# A nanobody against a clostridial sigma-70 region 2 domain

The starting design was a 120-residue nanobody (VHH) set against a helical face of an RNA polymerase sigma-70 region 2 domain-containing protein from Clostridium. All structures and changes in binding described here were computed, not measured.

Target sequence: MRQPAVNETPNEREVKETIGEEKELTYIFQMYYKRVYNYIYYRVNCDYTTEDLTSQVFEKIMLKIKTYFESKAPFEVWIFAVARNVVNDYFRSLKKY

Starting nanobody: QVQLVESGGGMVQPGGSLRLSCAASGFDDIPLRESWVRRAPGKGPEWVSTIYVIFGWISYADSVKGRFTISRDNAKNTLYLQMNSLKPEDTALYYCATRTRQSKNSIDHWGQGTQVTVSS

Computed backbone of the complex, before any changes:
Amino acid sequence: MRQPAVNETPNEREVKETIGEEKELTYIFQMYYKRVYNYIYYRVNCDYTTEDLTSQVFEKIMLKIKTYFESKAPFEVWIFAVARNVVNDYFRSLKKY
Amino acid sequence: QVQLVESGGGMVQPGGSLRLSCAASGFDDIPLRESWVRRAPGKGPEWVSTIYVIFGWISYADSVKGRFTISRDNAKNTLYLQMNSLKPEDTALYYCATRTRQSKNSIDHWGQGTQVTVSS
């Protein structure tokens, strides 16, 4: 992601090329981080696991926000769908044993 | 090979300060996020603070807000934790953890830890 690639695959430069959205990404983090953290914490009841899953949510948001702006979903609905999917995947991984 | 080496731990009196460092080597890419996690004797891991490296977004556990400051020197590939107003309950082995992305996968890397002991 962070190294420029000779073949121009998605990387840090592509993330930085959406820099016109940096204010929006910062606003999103400030507005939603605690809410997403609490949503996940209620379900897993462990600060360590909650932070790990919360970080996955915001990683996905950062990488996919451009695709969101092309979608029809209300923004809050989209963010919590991402969070729900991350939580569901976590519990699914536990059940494979 | 990614290696994370923590340093800066030690013994300090309550109210004192320490600055932890985590030197990273062997990275191909800028990490996605970096965290400090601590483990007190007889307890499980406790998240302390996270920085999301590209935009510098920062979060703290409630127990350390206002006392601890996470920061990063990108030129040195080094993560820091400035710990002020230390309390005995901050006594723990402090680890840095780094998440990198290779292809579509996220990979977590951990250091060996540095001991912080707060006692009079």

Residues are numbered sequentially along each chain, not by an antibody scheme. The nanobody's Arg33, in the CDR1 loop, and Arg99, in CDR3, met an acidic patch formed by target Glu51 and Asp52. CDR2 laid Tyr52, Phe55 and Trp57 across a largely nonpolar surface that included target Leu25, Phe29, Tyr33 and Met62. Framework residues Val37, Pro45, Trp47 and Trp110 gathered around target Tyr48.

Each trial altered the running best, which at first was this design.

## Trial 1

The nanobody received tyrosine in place of both Pro31 and Arg33, and asparagine in place of Arg101. Pro31 had no steady contact, Arg33 formed salt bridges with target Glu51 and Asp52 and a hydrogen bond to Ser55, and Arg101 lay against target Leu63.

Predicted binding was reduced, and the nanobody could not be placed reliably. Loss of the salt bridges was a plausible cause, although the three substitutions could not be judged separately.

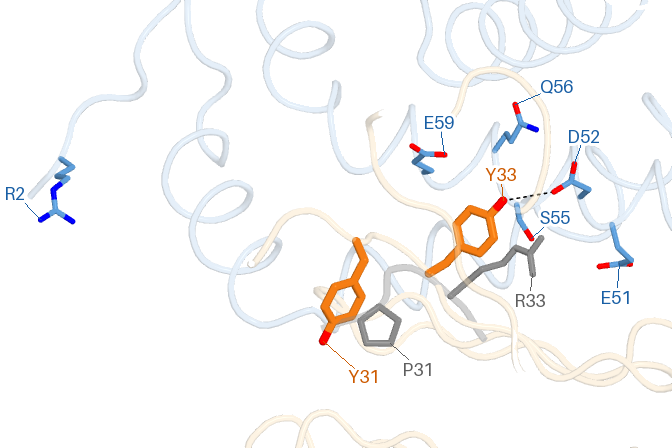
Tyrosine in place of Arg33 and Pro31, with old side chains gray, new ones orange, and target residues, including Glu51, Asp52 and Ser55, blue. Here and below, any dashes link polar atoms that lie close in one sampled model; some don't hold up in repeat predictions, and the text doesn't count them.

## Trial 2

Threonine was tried in place of Ile30, a CDR1 residue that touched target Glu12.

Predicted binding was essentially unchanged, and the starting design remained the running best. Threonine kept the same contact, suggesting that either branched side chain served at this edge of the interface.

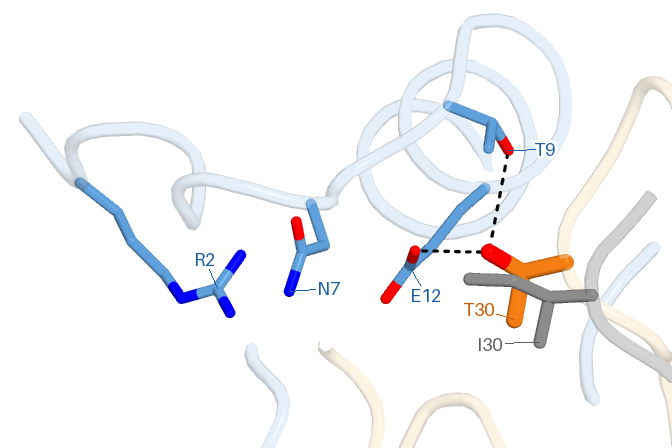
Threonine in place of Ile30, with target Asn7, Thr9 and Glu12.

## Trial 3

CDR1 took phenylalanine in place of Leu32, which rested against target Glu59.

Computed binding went up, and this variant became the running best. Phe32 kept the contact and also reached target Met62, while the nanobody's Trp57 lost touch with target Leu25. The larger ring probably covered more nonpolar surface, and methionine is a good packing partner for aromatic rings.

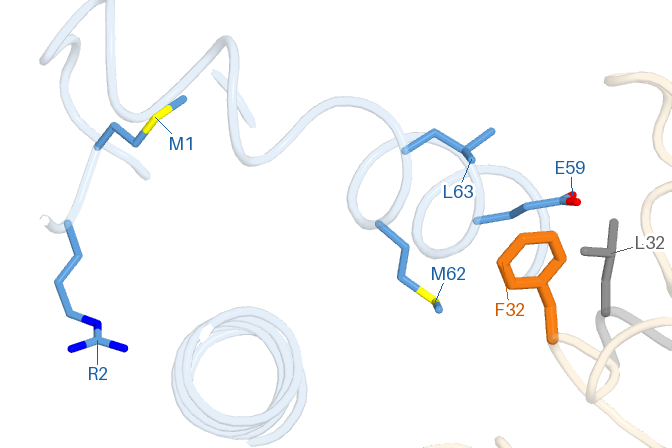
Phenylalanine in place of Leu32, with target Glu59, Met62 and Leu63.

## Trial 4

This trial put serine in place of Arg33 and proline in place of Ile54. The arginine paired with target Glu51 and Asp52, whereas the isoleucine, in CDR2, only grazed target Glu22 and Met62.

The variant was predicted to bind far more weakly, with no well-defined position on the target. Serine is too short to mimic arginine and lacks its charge, and proline may also have distorted CDR2.

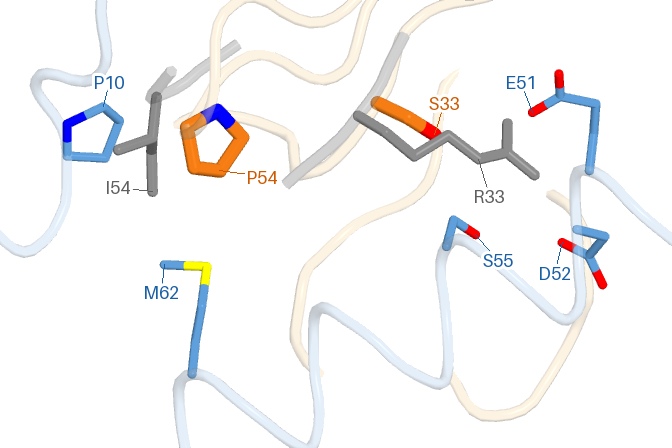
Serine in place of Arg33 and proline in place of Ile54, with target Glu51, Asp52, Ser55 and Met62.

## Trial 5

Lysine was introduced in place of Arg99, which made a salt bridge with target Asp52 and a hydrogen bond to target Ser55.

Computed binding went down. Lys99 paired with target Glu59 instead. Elsewhere, the nanobody's Trp57 gained contacts with target Leu25, Thr26 and Met62, while its Thr50, Tyr52 and Arg101 lost some packing. Positive charge alone seemed insufficient, perhaps because arginine's broad guanidinium group could engage both original partners at once.

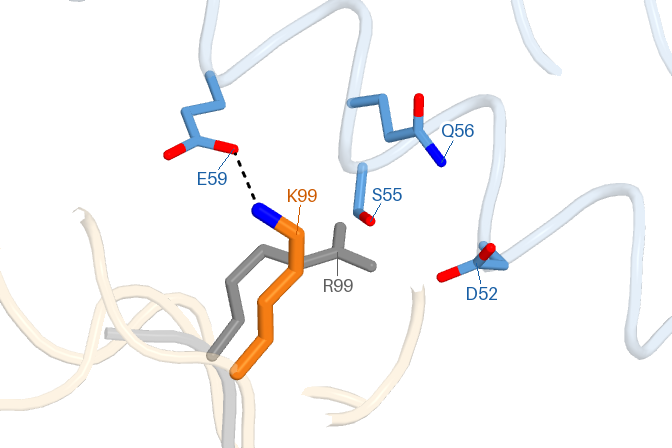
Lysine in place of Arg99, with target Asp52, Ser55 and Glu59.

## Trial 6

CDR3 received tryptophan in place of Arg101, the residue lying against target Leu63.

Predicted binding was greatly reduced. Trp101 touched target Val15, Ile19 and Met62, and the nanobody shifted on the target. The rigid indole may have been unable to fit without disturbing the wider interface, a cost its new hydrophobic contacts did not repay.

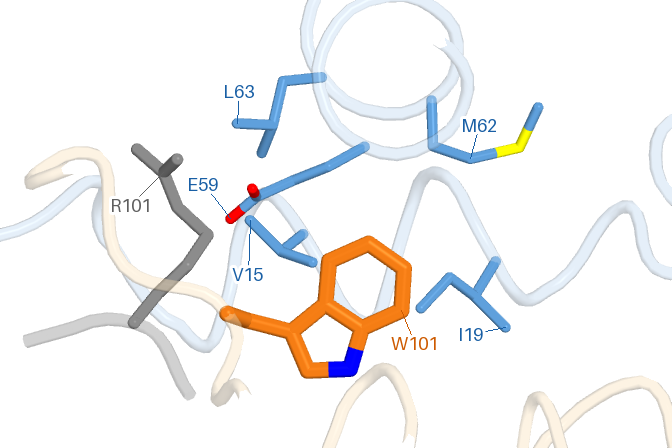
Tryptophan in place of Arg101, with the old binder laid onto the new pose beside target Val15, Ile19, Met62 and Leu63.

## Trial 7

Three substitutions came together: leucine in place of Phe32, and arginine in place of both Phe55 and Ser106. Phe32 touched target Glu59 and Met62, Phe55 lay among target Glu22, Leu25 and Met62, and Ser106 hydrogen-bonded to target Glu59.

Computed binding fell sharply, and no dependable arrangement of the complex emerged. Leu32 had been compatible with a defined interface in the starting design, so one or both bulky, charged arginines probably contributed.

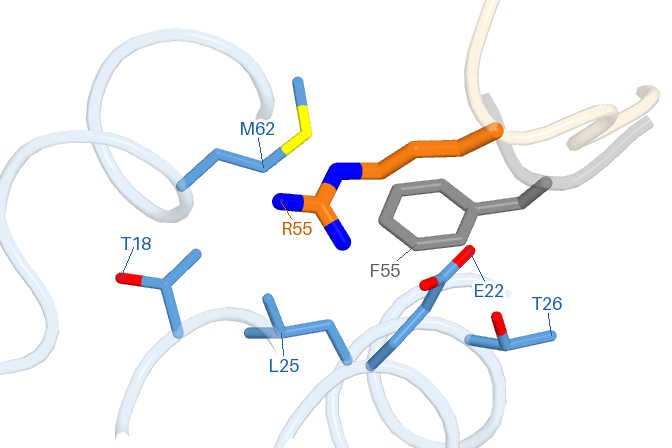
Arginine in place of Phe55, with target Glu22, Leu25 and Met62.

## Trial 8

Histidine was tried in place of Arg99, the CDR3 partner of target Asp52 and Ser55.

This nanobody was predicted to bind much more weakly, and its placement was uncertain. Histidine is shorter than arginine and mostly uncharged at neutral pH, so it probably could not sustain the salt bridge. That would fit the milder loss with lysine, which kept the charge.

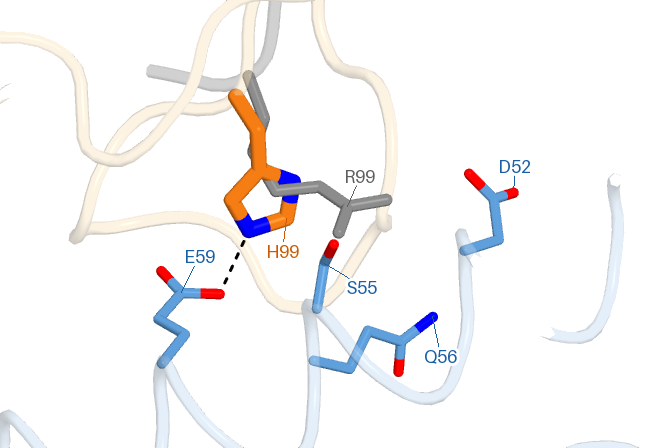
Histidine in place of Arg99, with target Asp52, Ser55 and Glu59.

## Trial 9

CDR2 took arginine in place of Tyr52 and phenylalanine in place of Trp57. The tyrosine sat against target Phe29, Tyr33 and Ser55, and the tryptophan against target Phe29 and Gln30.

Predicted binding dropped steeply, leaving no trustworthy contacts to inspect. A charge and a smaller ring may together have broken up the aromatic cluster around target Phe29.

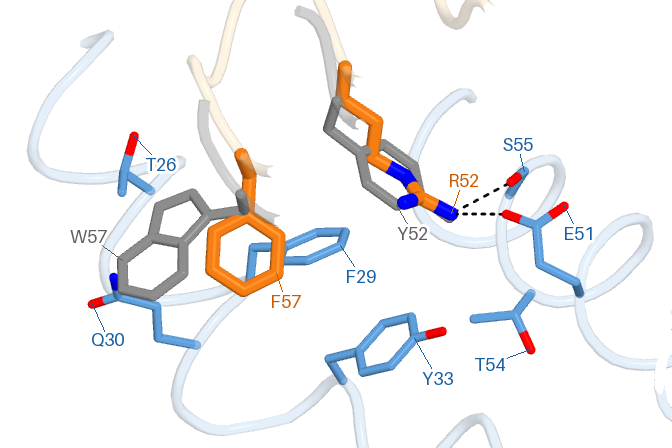
Arginine in place of Tyr52 and phenylalanine in place of Trp57, with target Phe29, Gln30 and Tyr33.

## Trial 10

The variant carried valine in place of Tyr52, and glutamate in place of both Trp57 and Ser106. Both old rings touched target Phe29, and the serine hydrogen-bonded to target Glu59.

Computed binding went down by a wide margin, and the nanobody found no clear seat. Removal of the rings and addition of negative charge opposite an acidic surface were both plausible causes.

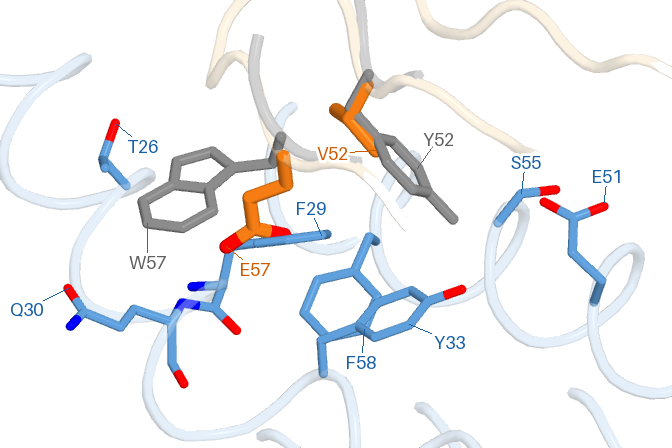
Valine in place of Tyr52 and glutamate in place of Trp57, laid onto the earlier design's pose beside target Phe29, Gln30 and Tyr33.

## Trial 11

This trial combined threonine in place of Trp57, asparagine in place of Arg99 and histidine in place of Arg101. On the target, the tryptophan met Phe29 and Gln30, the first arginine Asp52 and Ser55, and the second Leu63.

Predicted binding was severely reduced, and the complex could not be modelled with confidence. Given trials 5 and 8, losing Arg99 probably mattered, though the other substitutions may have added to the effect.

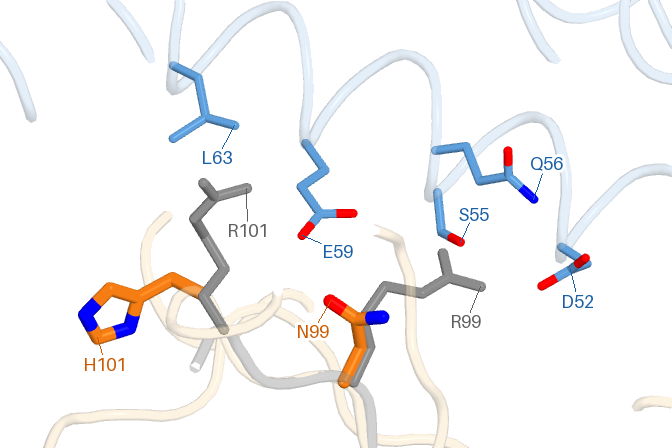
Histidine in place of Arg101 and asparagine in place of Arg99, laid onto the earlier design's pose beside target Asp52, Ser55, Glu59 and Leu63.

## Trial 12

The sole substitution was serine in place of Arg33, which engaged target Glu51, Asp52 and Ser55.

Computed binding fell far below that of the running best, with no reliable orientation. This substitution was therefore enough to produce a loss like that in trial 4, most likely because it removed the salt bridges to the neighbouring carboxylates.

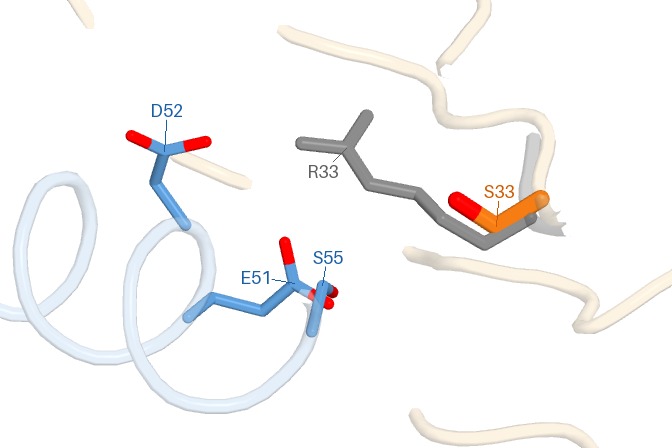
Serine in place of Arg33, with target Glu51, Asp52 and Ser55.

## Trial 13

The nanobody received isoleucine in place of Phe32, serine in place of Arg33 and alanine in place of Ile54. Phe32 lay against target Glu59 and Met62, Arg33 paired with the acidic patch, and Ile54 brushed target Glu22 and Met62.

The variant was predicted to bind far more weakly and had no settled position. Ser33 alone could account for this, and the accompanying substitutions did not rescue it.

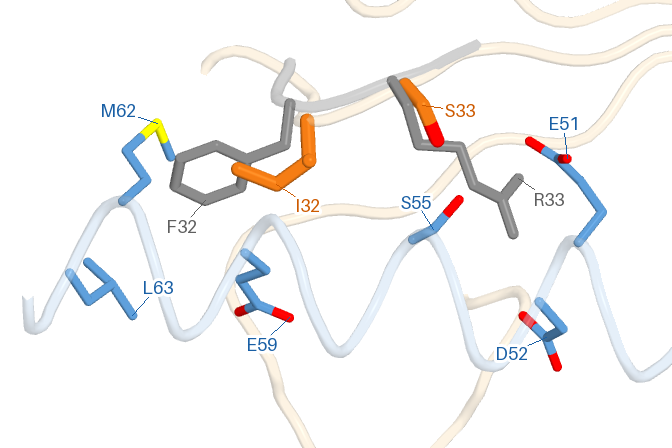
Isoleucine in place of Phe32 and serine in place of Arg33, with target Glu51, Asp52, Glu59 and Met62.

## Trial 14

Aspartate was introduced in place of Glu34, which had no steady target contact, and glycine in place of Ser106, which hydrogen-bonded to target Glu59.

Predicted binding was improved, and both substitutions passed into the running best. Asp34 also lacked a steady contact, while Gly106 bonded to target Glu59 through its backbone. In CDR2, Tyr52 gained a hydrogen bond to target Glu51, the Phe55 backbone bonded to target Gln30, and Trp57 reached target Lys34. Phe55 left target Glu22 and Met62, and Arg101 left target Leu63. The loops may have settled differently, but the local contacts did not explain the gain or assign it to either substitution.

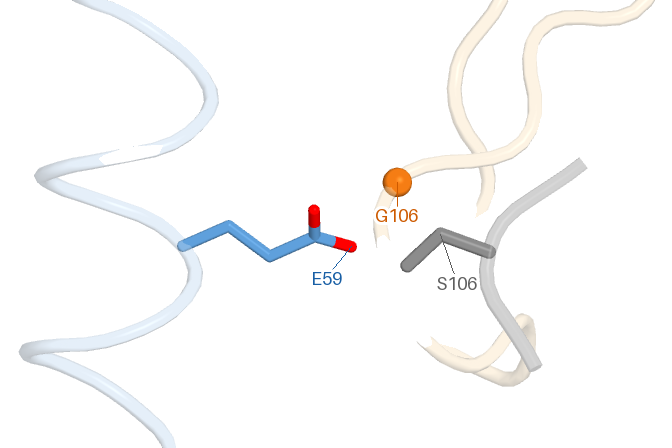
Glycine in place of Ser106, with target Glu59.

## Trial 15

The variant carried arginine in place of Ile54 and histidine in place of Arg99. The Ile54 backbone now hydrogen-bonded to target Thr26, and Arg99 bridged target Asp52 and Glu59 while bonding to Ser55.

Computed binding went down sharply, and no credible placement was found. His99 had caused a similar loss alone in trial 8, so little could be inferred about Arg54.

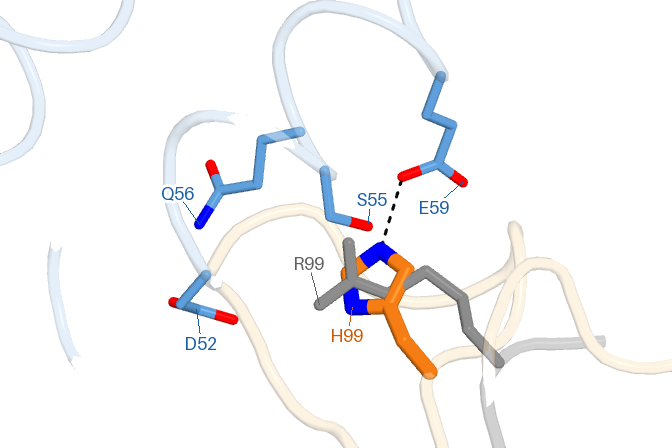
Histidine in place of Arg99, with target Asp52, Ser55, Gln56 and Glu59.

## Trial 16

This trial put lysine in place of Ile54, asparagine in place of Phe55 and serine in place of Gly106. The old residues made backbone hydrogen bonds to target Thr26, Gln30 and Glu59, respectively, and Phe55 also covered target Leu25, Thr26 and Phe29.

The variant was predicted to bind more tightly and became the running best. Lys54 lay against target Leu25 and Met62, Asn55 touched that leucine, and Ser106 hydrogen-bonded to target Glu59. The nanobody's Arg101 took over the salt bridge to this glutamate from Arg99, while the contacts of Tyr52 with target Glu51 and Trp57 with target Lys34 were lost. Lysine's hydrocarbon stem may have supplied some of the packing given up with the phenyl ring, but no substitution could be credited alone.

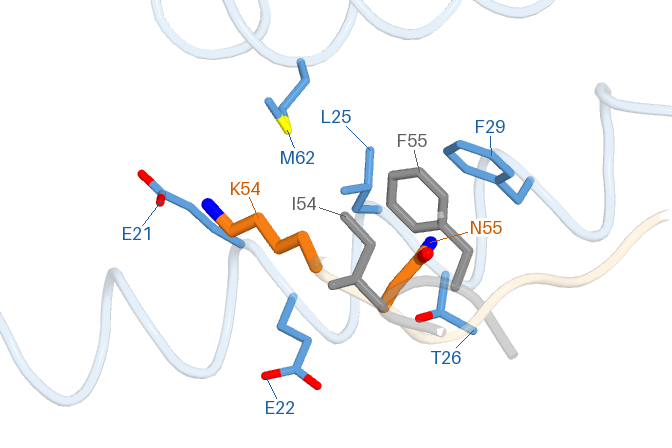
Asparagine in place of Phe55 and lysine in place of Ile54, with target Glu22, Leu25, Thr26 and Met62.

## The final design and what the target favors

The variant from trial 16 ranked best overall. It had a confidently modelled interface and was predicted to bind far more tightly than the start, from which it differed by Phe32, Asp34, Lys54 and Asn55.

Final nanobody: QVQLVESGGGMVQPGGSLRLSCAASGFDDIPFRDSWVRRAPGKGPEWVSTIYVKNGWISYADSVKGRFTISRDNAKNTLYLQMNSLKPEDTALYYCATRTRQSKNSIDHWGQGTQVTVSS

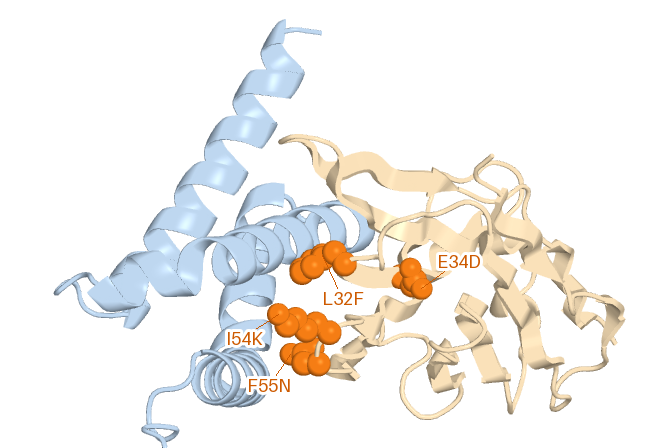
The whole final complex, with the target pale blue, the nanobody pale orange and side chains that differ from the start as orange spheres.

The predictions most clearly favored arginine at binder positions 33 and 99, facing the target's Glu51, Asp52 and Ser55. They preferred phenylalanine to leucine at binder position 32, where the final ring touched target Ser55, Phe58, Glu59 and Met62. They also appeared to favor the binder's aromatic Tyr52 and Trp57 against target Phe29 and Tyr33, although these were changed only in combinations. The framework contacts around target Tyr48 persisted but were never tested by substitution.

Other binder positions allowed more freedom. Position 30 tolerated threonine, positions 54 and 55 accepted lysine and asparagine together, and either serine or glycine at 106 could hydrogen-bond to target Glu59.

The predictions argued against replacing binder Arg33 or Arg99, even with lysine at 99, and against tryptophan in place of Arg101, which finally met both Glu59 and Leu63 of the target. Less certainly, they disfavored charged residues in the binder's aromatic pair and large charged side chains at its position 106.